The target is sirohydrochlorin nickelochelatase from Candidatus Methanomethylicaceae, an enzyme that inserts nickel into a ring-shaped cofactor precursor. The binder is a small helical protein. Every structure and verdict below was computed, and no affinity was measured.

Target: MNPKRTGVILVGHGSREPYNKEAVRYFAERLMGEYGFVGYAFMEMCDPSIPEALEAAAKSGVEELIVQPVFLTRGVHIDQDIPALLGIPKGSRIGKIVVSGREILVKYGAPLGKDERILGILKDRIAEAAGVEH
Starting binder: GMSEEEAIEESYRNLHQAAVLLYKVAKNGEGLEAAKEFLRRKLTPETLREAIGIFQRMLADARSPKHRRRLEAIIRVLEEVLREKEQ

Computed backbone of the complex, before any changes:
Amino acid sequence: MNPKRTGVILVGHGSREPYNKEAVRYFAERLMGEYGFVGYAFMEMCDPSIPEALEAAAKSGVEELIVQPVFLTRGVHIDQDIPALLGIPKGSRIGKIVVSGREILVKYGAPLGKDERILGILKDRIAEAAGVEH
Amino acid sequence: GMSEEEAIEESYRNLHQAAVLLYKVAKNGEGLEAAKEFLRRKLTPETLREAIGIFQRMLADARSPKHRRRLEAIIRVLEEVLREKEQ
Repeated sequence: MNPKRTGVILVGHGSREPYNKEAVRYFAERLMGEYGFVGYAFMEMCDPSIPEALEAAAKSGVEELIVQPVFLTRGVHIDQDIPALLGIPKGSRIGKIVVSGREILVKYGAPLGKDERILGILKDRIAEAAGVEH
Repeated sequence: GMSEEEAIEESYRNLHQAAVLLYKVAKNGEGLEAAKEFLRRKLTPETLREAIGIFQRMLADARSPKHRRRLEAIIRVLEEVLREKEQ
């Protein structure tokens, strides 16, 4: 993998609460510089949409694109809807699409799910809450 | 002549392109007739139903009136074309 030729799009669930968008944006900003393109998108017609982020990635000149869901849980959105909107056939994690006249290889990452590092974060938050004084 | 695998891959590429066109229609009101023509030519009834399901699930989660109206517009266009193809 050549990071300069690879783009990343983080995909979050659209929300009225600004915190969800801020968190996804925070992670995208920390990934900038590690890849040739880093962006983010949200479902439910929230800005930017998945098609808009794909168009921006195509214009950056990357040869492949990794779309990474920022979700803890699985479900029909994560497993079926987002991949389908990316042109990825059912049962695959790779698709090839044309965006703005460019052919791009699109890959779909697994959700965060069950990960010991996430459990570590939860334990830290629990400990912090348990330490709150009167 | 297309293999079953190639036909499936093409249908998903077409679903992606349909979404691109429909998002533009929903956000800025442009390209409706071109989007409908693409849907008529490139999407089977089964793929249209899959697309409708995707956007209906998004609509169920949407809270913003603006976002809900956009999703409803997309669904209406898909349903219109599906009705045309099933007659």

The site combines a helix around P51 to E55, a second helix from V76 to L86, the strand K96 to V99, and the loops around M43 to S49 and G87 to K90. It is greasy in places (M45, L85, L86, P89, I97) and acidic in others (E44, D47, E52, E55, D81).

The binder's helix 1 runs along much of this surface. Y12 covers the G87 to K90 loop, H16 sits by L86 and I97, and K27 faces D47 and E52. Helix 3 brings R57 to D81, M58 to M43 and L85, and D61 to H77. Helix 4 rests near M45.

Each candidate changes the running best, and its mutations are carried forward only if it is a better predicted binder.

## Candidate 1: Y12L, K27D, I74L

Y12 lay against the target's A84, G87, I88, P89 and K90. K27 formed salt bridges with D47 and E52, while I74 only grazed M45.

This was a far poorer predicted binder than the running best. The model settled on no reliable pose, so there are no new contacts to read. One likely problem is K27D, which would set a negative charge facing acidic D47 and E52.

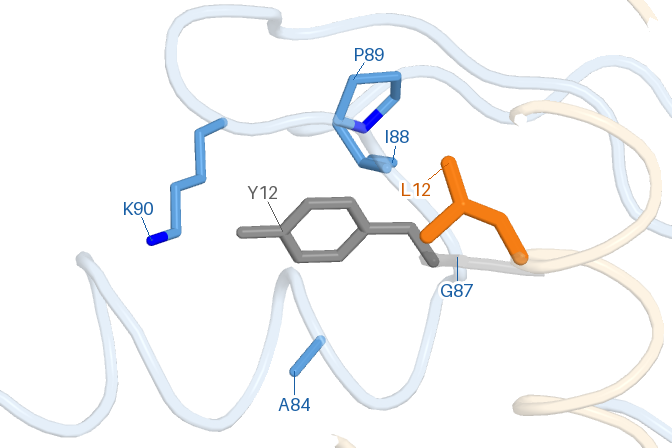
Y12L, with the old side chain in gray, the new one in orange, and the target's A84, G87, I88, P89 and K90 in blue. Dashes in these pictures mark polar contacts in a single prediction; some don't hold up in repeat predictions, and the text doesn't count them.

## Candidate 2: H16F, A19L, A26V, D61V

H16 hydrogen-bonded to the backbone of L85 and touched L86 and I97. A19 and A26 made only slight contact, with L85 and M45. D61 hydrogen-bonded to the target's H13 and H77, but sat close to like-charged E44.

The result was a poorer predicted binder. F16 reached L54, L86, I97 and V99, and L19 met P51 and L85, while V61 kept only H77. More greasy contact did not bring a better prediction, and the contacts don't show which mutation was to blame.

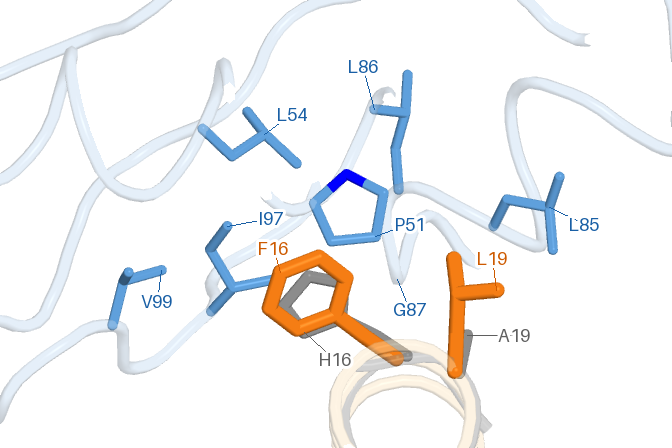
H16F and A19L beside the target's P51, L54, L85, L86, G87, I97 and V99.

## Candidate 3: R13H, D61N, R63F

R13 lay along K96, and R63 along R16, both pairs sharing a positive charge. D61 held its hydrogen bonds to the target's H13 and H77.

Predicted binding was far poorer. The binder had no dependable position in the model, so the result can't be traced to any one of the three mutations.

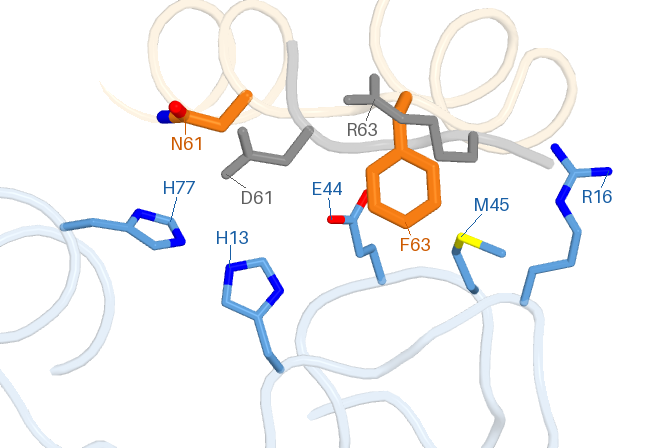
D61N and R63F, shown with the target's H13, R16, E44, M45 and H77.

## Candidate 4: Y12N, Q17D, D61Y

Y12 again started out against A84 and the G87 to K90 loop, and D61 bonded to the target's H13 and H77. Q17 made slight contact with V98.

Again the candidate was a far poorer predicted binder, with no pose worth interpreting. Asparagine is small and polar, probably a weak substitute for tyrosine beside A84, I88 and P89, though the other two mutations may have contributed.

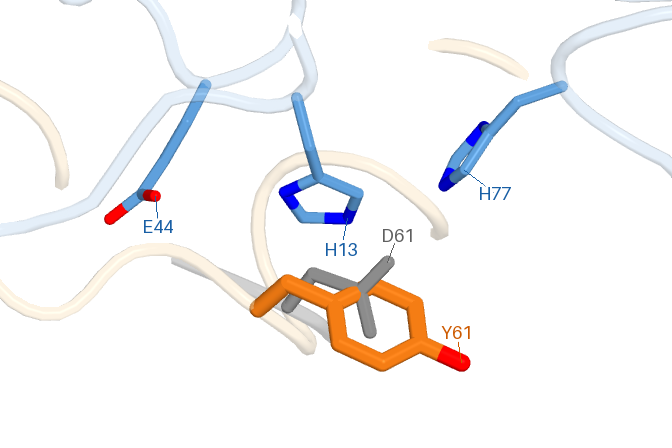
D61Y near the target's H13, E44 and H77.

## Candidate 5: H16N, S64P, R70G, L71F

H16 had its bond to the L85 backbone and its contacts with L86 and I97. R70 and L71 both rested on M45, and S64 skimmed R16.

This one was a poorer predicted binder. N16 kept only L86, G70 hardly reached M45, P64 pressed on R16, and F71 touched E44 and M45. E50 gained a salt bridge with K90, but Y12 lost G87 and M58 lost M43. Glycine has no side chain to replace R70's reach, which may be part of the cost.

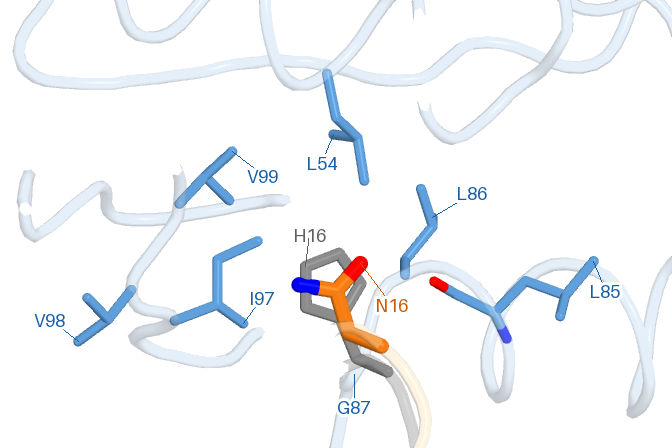
H16N among the target's L54, L85, L86, G87, I97, V98 and V99.

## Candidate 6: L15A, F55W, M58S, P65R

M58 sat against M43, E44 and L85. The others had lighter contacts: L15 with A84 and L85, F55 with L85, and P65 with R16.

The prediction was far poorer than for the running best, and the pose was too uncertain to give contacts. M58S probably hurt, since a short polar side chain offers little to M43 and L85, but it was not tested alone.

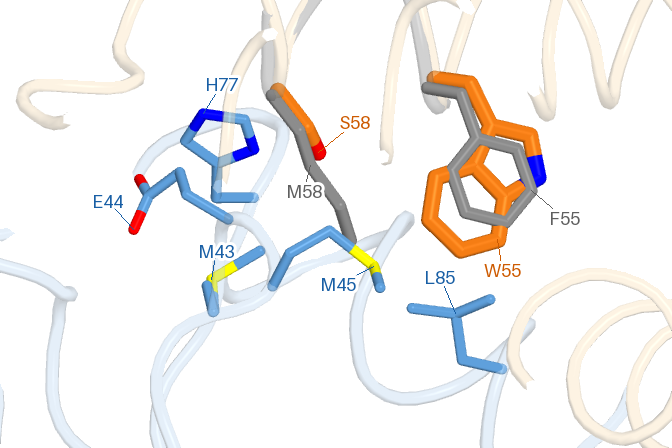
M58S and F55W laid onto the earlier design's pose, with the target's M43, E44, M45, H77 and L85.

## Candidate 7: L15W, E50W, R70A

L15 lightly touched A84 and L85, E50 came near A84, and R70 leaned on M45.

It proved a poorer predicted binder. W15 hydrogen-bonded to the backbone of A84, W50 also met A84, and A70 stayed on M45. Meanwhile Y12 lost A84 and I88, and E9 lost P89. The bulk of two tryptophans may have displaced those neighbors.

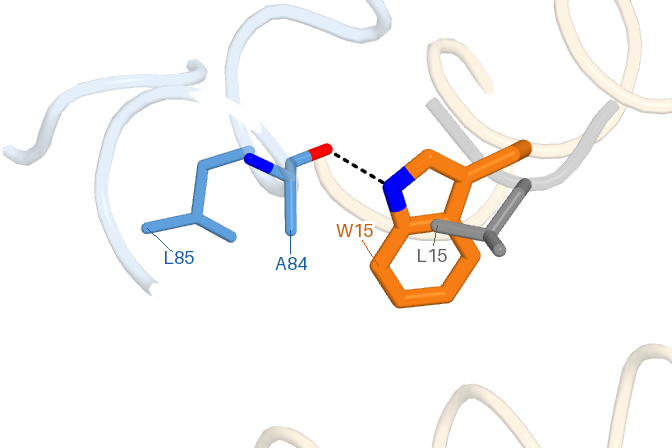
L15W with the old binder laid onto the new pose, beside the target's A84 and L85.

## Candidate 8: I54Y, F55E, R57L

I54 nestled against D81 and L85, F55 brushed L85, and R57 touched V76 while forming a salt bridge with D81.

A far poorer predicted binder resulted, without a clear placement on the target. F55E would bring a negative charge towards greasy L85, a plausible fault among three simultaneous changes.

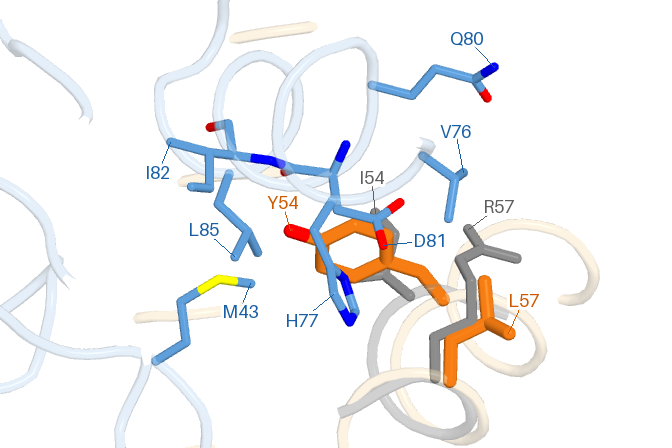
I54Y and R57L laid onto the earlier design's pose, with the target's M43, V76, H77, Q80, D81, I82 and L85.

## Candidate 9: Q17M, I54K, R57K

The starting contacts were the same: Q17 lightly on V98, I54 on D81 and L85, and R57 paired with D81.

This too was a far poorer predicted binder, and its pose could not be trusted. R57K keeps the positive charge, so charge alone doesn't account for the result. I54K may have cost greasy contact with L85.

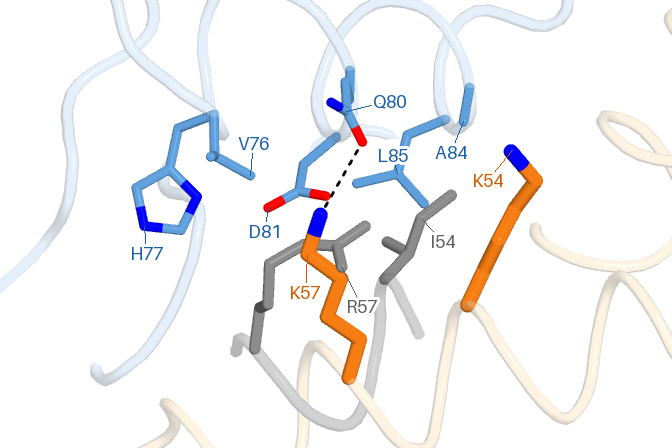
R57K and I54K near the target's V76, H77, Q80, D81, A84 and L85.

## Candidate 10: H16A, R63S, L71F

H16 had its L85 backbone bond and its contacts with L86 and I97. R63 lay against like-charged R16, and L71 against M45.

Here the prediction improved: this was a better predicted binder and became the running best, carrying all three mutations forward. A16 kept L86, S63 lightly touched R16, E44 and M45, and F71 skimmed M43 and E44. K66 gained a salt bridge with D47, although Y12 lost K90. Replacing R63 with a small neutral residue may have eased repulsion from R16.

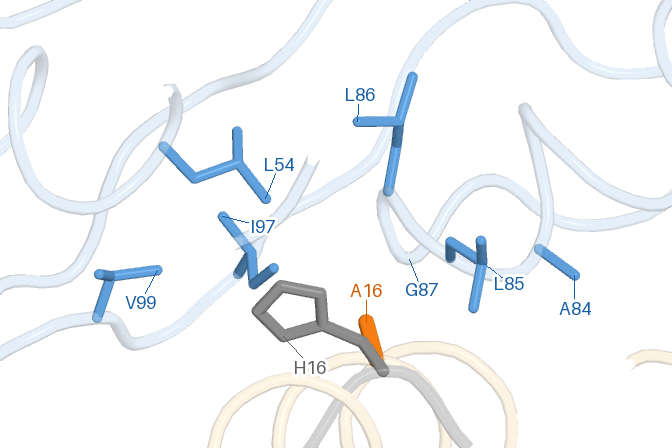
H16A beside the target's L54, A84, L85, L86, G87, I97 and V99.

## Candidate 11: K27I, D61Q, R70H

In the new running best, K27 formed a salt bridge with E52, D61 hydrogen-bonded to H77, and R70 formed a salt bridge with D47.

The change made for a far poorer predicted binder. I27 still touched E52, Q61 only skimmed E44 and H77, and H70 had no lasting contact. H67 did gain a hydrogen bond to D47. A likely cost is K27I, which swaps a charge partner for a greasy side chain beside acidic E52.

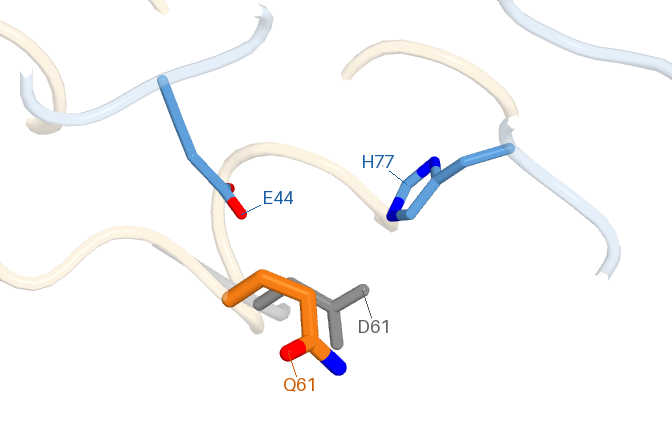
D61Q with the target's E44 and H77.

## Candidate 12: E9T, Y23W, A62Y, R70F

Y23 sat on S49 and P51, and R70 paired with D47. E9 and A62 had faint contacts, with P89 and E44.

Predicted binding came out far poorer. W23 added a hydrogen bond to S49, and Y62 one to the backbone of M45. F70, however, touched nothing steadily, and K66 lost its salt bridge with D47. Losing both positive partners of D47 may have outweighed the gains.

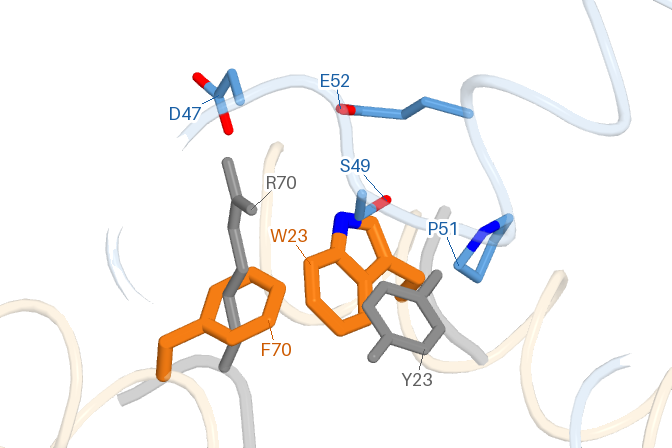
Y23W and R70F around the target's D47, S49, P51 and E52.

## Candidate 13: Y12V, L15Y, H67K

Y12 covered A84, G87, I88 and P89. L15 touched A84 lightly, and H67 lay against E44, M45 and C46.

This was a far poorer predicted binder. V12 kept only G87, while Y15 spread over A84, L85 and G87. K67 formed a salt bridge with D47 and a hydrogen bond to the backbone of C46. These additions brought no better prediction, and the contacts don't settle which mutation did the harm.

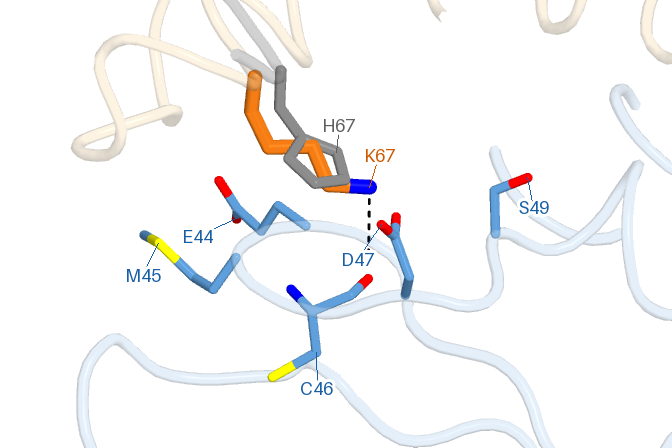
H67K with the target's E44, M45, C46, D47 and S49.

## Candidate 14: V20I, N28K, M58F, D61S

V20 rested on P51, M58 skimmed H77 and L85, and D61 hydrogen-bonded to H77. N28 had no steady contact.

The outcome was a better predicted binder, so all four mutations joined the running best. I20 reached P51, E55 and V99, and F58 met M43, H77, D81 and L85. S61 only skimmed E44 and H77, and K28 stayed free of the target. The larger aromatic surface of F58 probably suits M43 and L85, though the gain belongs to the set.

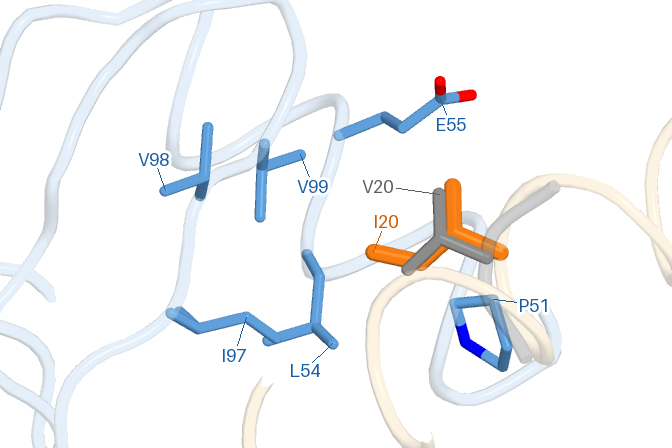
V20I among the target's P51, L54, E55, I97, V98 and V99.

## Candidate 15: A16G, K27Q, S64G

A16 sat against L86 and I97, K27 formed salt bridges with D47 and E52, and S64 touched M45.

As a predicted binder it was about the same, so the running best stood and these mutations were dropped. G16, Q27 and G64 all made only slight contact. R13, though, gained a salt bridge with E103 and a hydrogen bond to the backbone of K96, which may have offset the losses.

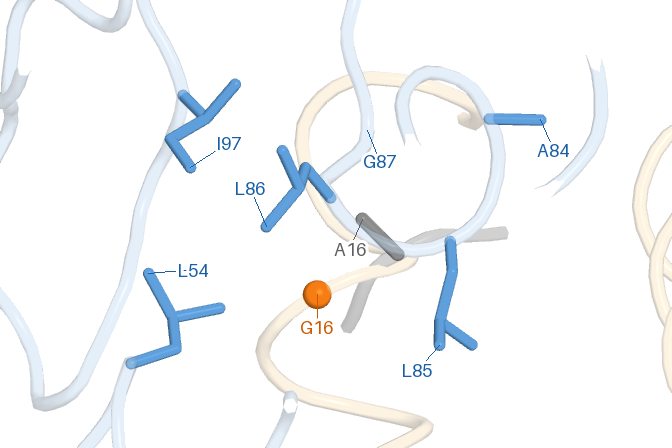
A16G beside the target's L54, A84, L85, L86, G87 and I97.

## Candidate 16: L15M, A19L, I20L, K24R

L15 rested on A84, and A19 lightly on P51 and L85. I20 touched P51, E55 and V99, and K24 formed a salt bridge with E55.

These changes gave a far poorer predicted binder. M15 and R24 barely held A84 and E55, L19 moved onto L85, and L20 touched P51 and I97. Y12 also lost A84, and A16 lost L86. The extra bulk of A19L may crowd this face; it was also present in the poorer Candidate 2.

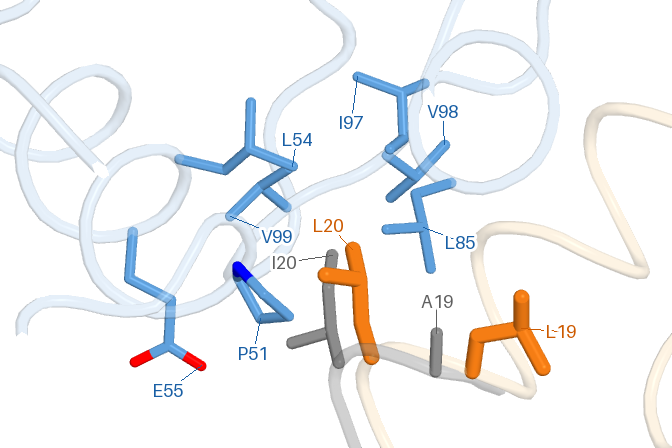
I20L and A19L with the target's P51, L54, E55, L85, I97, V98 and V99.

## Candidate 17: A34E, I54V, H67S

A34 had no steady contact, I54 sat on D81, and H67 touched E44, M45 and C46.

It was a better predicted binder, and all three mutations were carried forward. S67 hydrogen-bonded to E44 and to the backbone of M45. V54 kept D81, and E34 remained away from the target. R70 lost its salt bridge with D47. A small polar side chain seems to suit the spot beside E44, although H67S was not isolated.

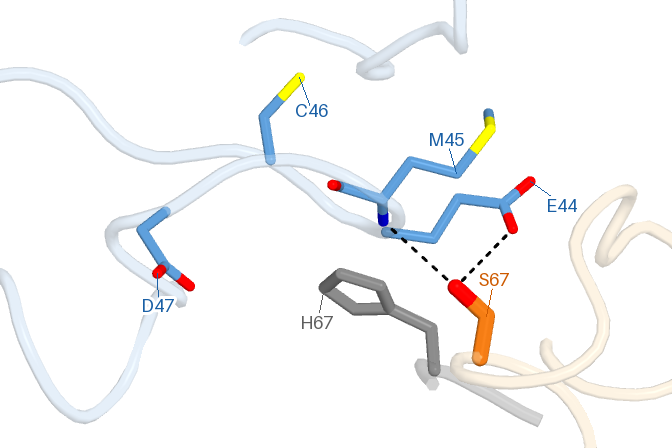
H67S with the target's E44, M45, C46 and D47.

## Candidate 18: I8W, R13F, S67R

I8 rested on P89, R13 on K96, and S67 held its bonds to E44 and the M45 backbone.

The verdict was a poorer predicted binder. W8 stayed on P89, and F13 spread over K96, I97 and V98. R67 formed a salt bridge with E44 and a hydrogen bond to the backbone of S15, but lost the one to M45. These contacts look ample, so they don't explain the decline.

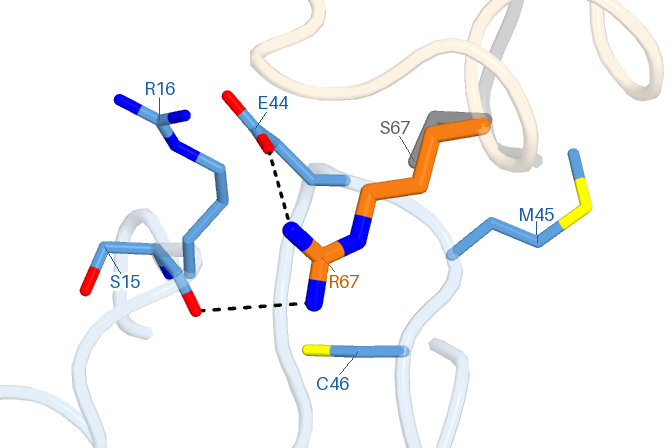
S67R near the target's S15, R16, E44, M45 and C46.

## Candidate 19: Y12L, A16M, P65N

Y12 covered A84, G87, I88 and P89, A16 touched L86 and I97, and P65 skimmed R16.

Predicted binding was about the same, so nothing was carried forward. L12 only skimmed G87 and N65 had no steady contact, but M16 spread over P51, L54, L85, L86 and V99. That new greasy contact may have made up for what Y12 gave away.

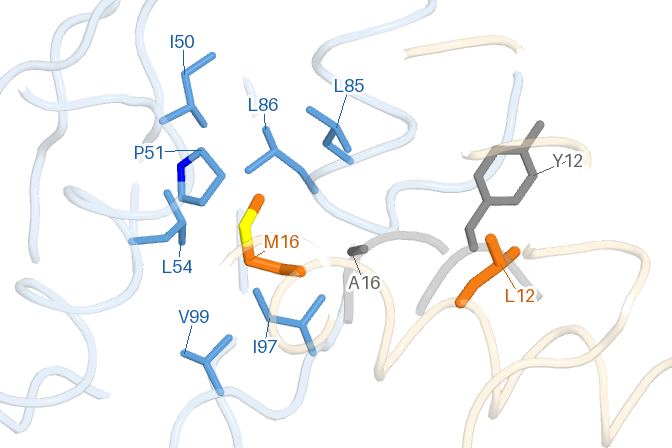
A16M and Y12L with the target's I50, P51, L54, L85, L86, I97 and V99.

## The overall best

The overall best is Candidate 17, a far better predicted binder than the starting design. It combines H16A, V20I, N28K, A34E, I54V, M58F, D61S, R63S, H67S and L71F.

Final binder: GMSEEEAIEESYRNLAQAAILLYKVAKKGEGLEEAKEFLRRKLTPETLREAIGVFQRFLASASSPKSRRRFEAIIRVLEEVLREKEQ

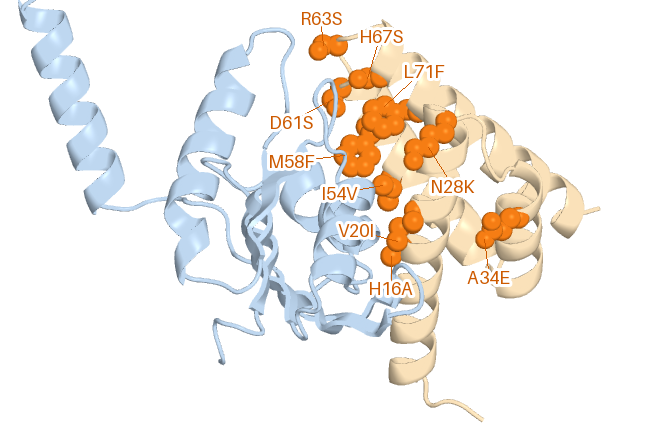
The whole final complex, with the target in pale blue, the binder in pale orange, and the side chains that differ from the start as orange spheres.

## What this target wants from a binder

The predictions favor a helix 1 with modest greasy side chains. L15 was never replaced without a poorer result, though always alongside other mutations. Position 16 suits alanine, with glycine and methionine about as good in their sets. Isoleucine at 20 rests well on P51 and V99, and alanine at 19 looks safer than leucine. Y12 covers the loop by P89; asparagine and valine came with far poorer predictions, while leucine did so once and held level once, beside A16M.

Near D47 and E52, lysine at 27 is a sound choice. Glutamine was tolerated, whereas aspartate and isoleucine appeared in far poorer sets. On helix 3, the predictions favor keeping R57 by D81, a small greasy residue at 54, and phenylalanine at 58 against M43 and L85.

Around E44 and H77, small polar side chains fared best: serine at 61, 63 and 67. Larger replacements at 61 and 67 accompanied poorer predictions, even when lysine or arginine at 67 gained a salt bridge.

What to avoid, then, is bulk where the fit is close, acid facing acid, and counting contacts as proof. Most mutations were tested in groups, so these are leanings, not rules.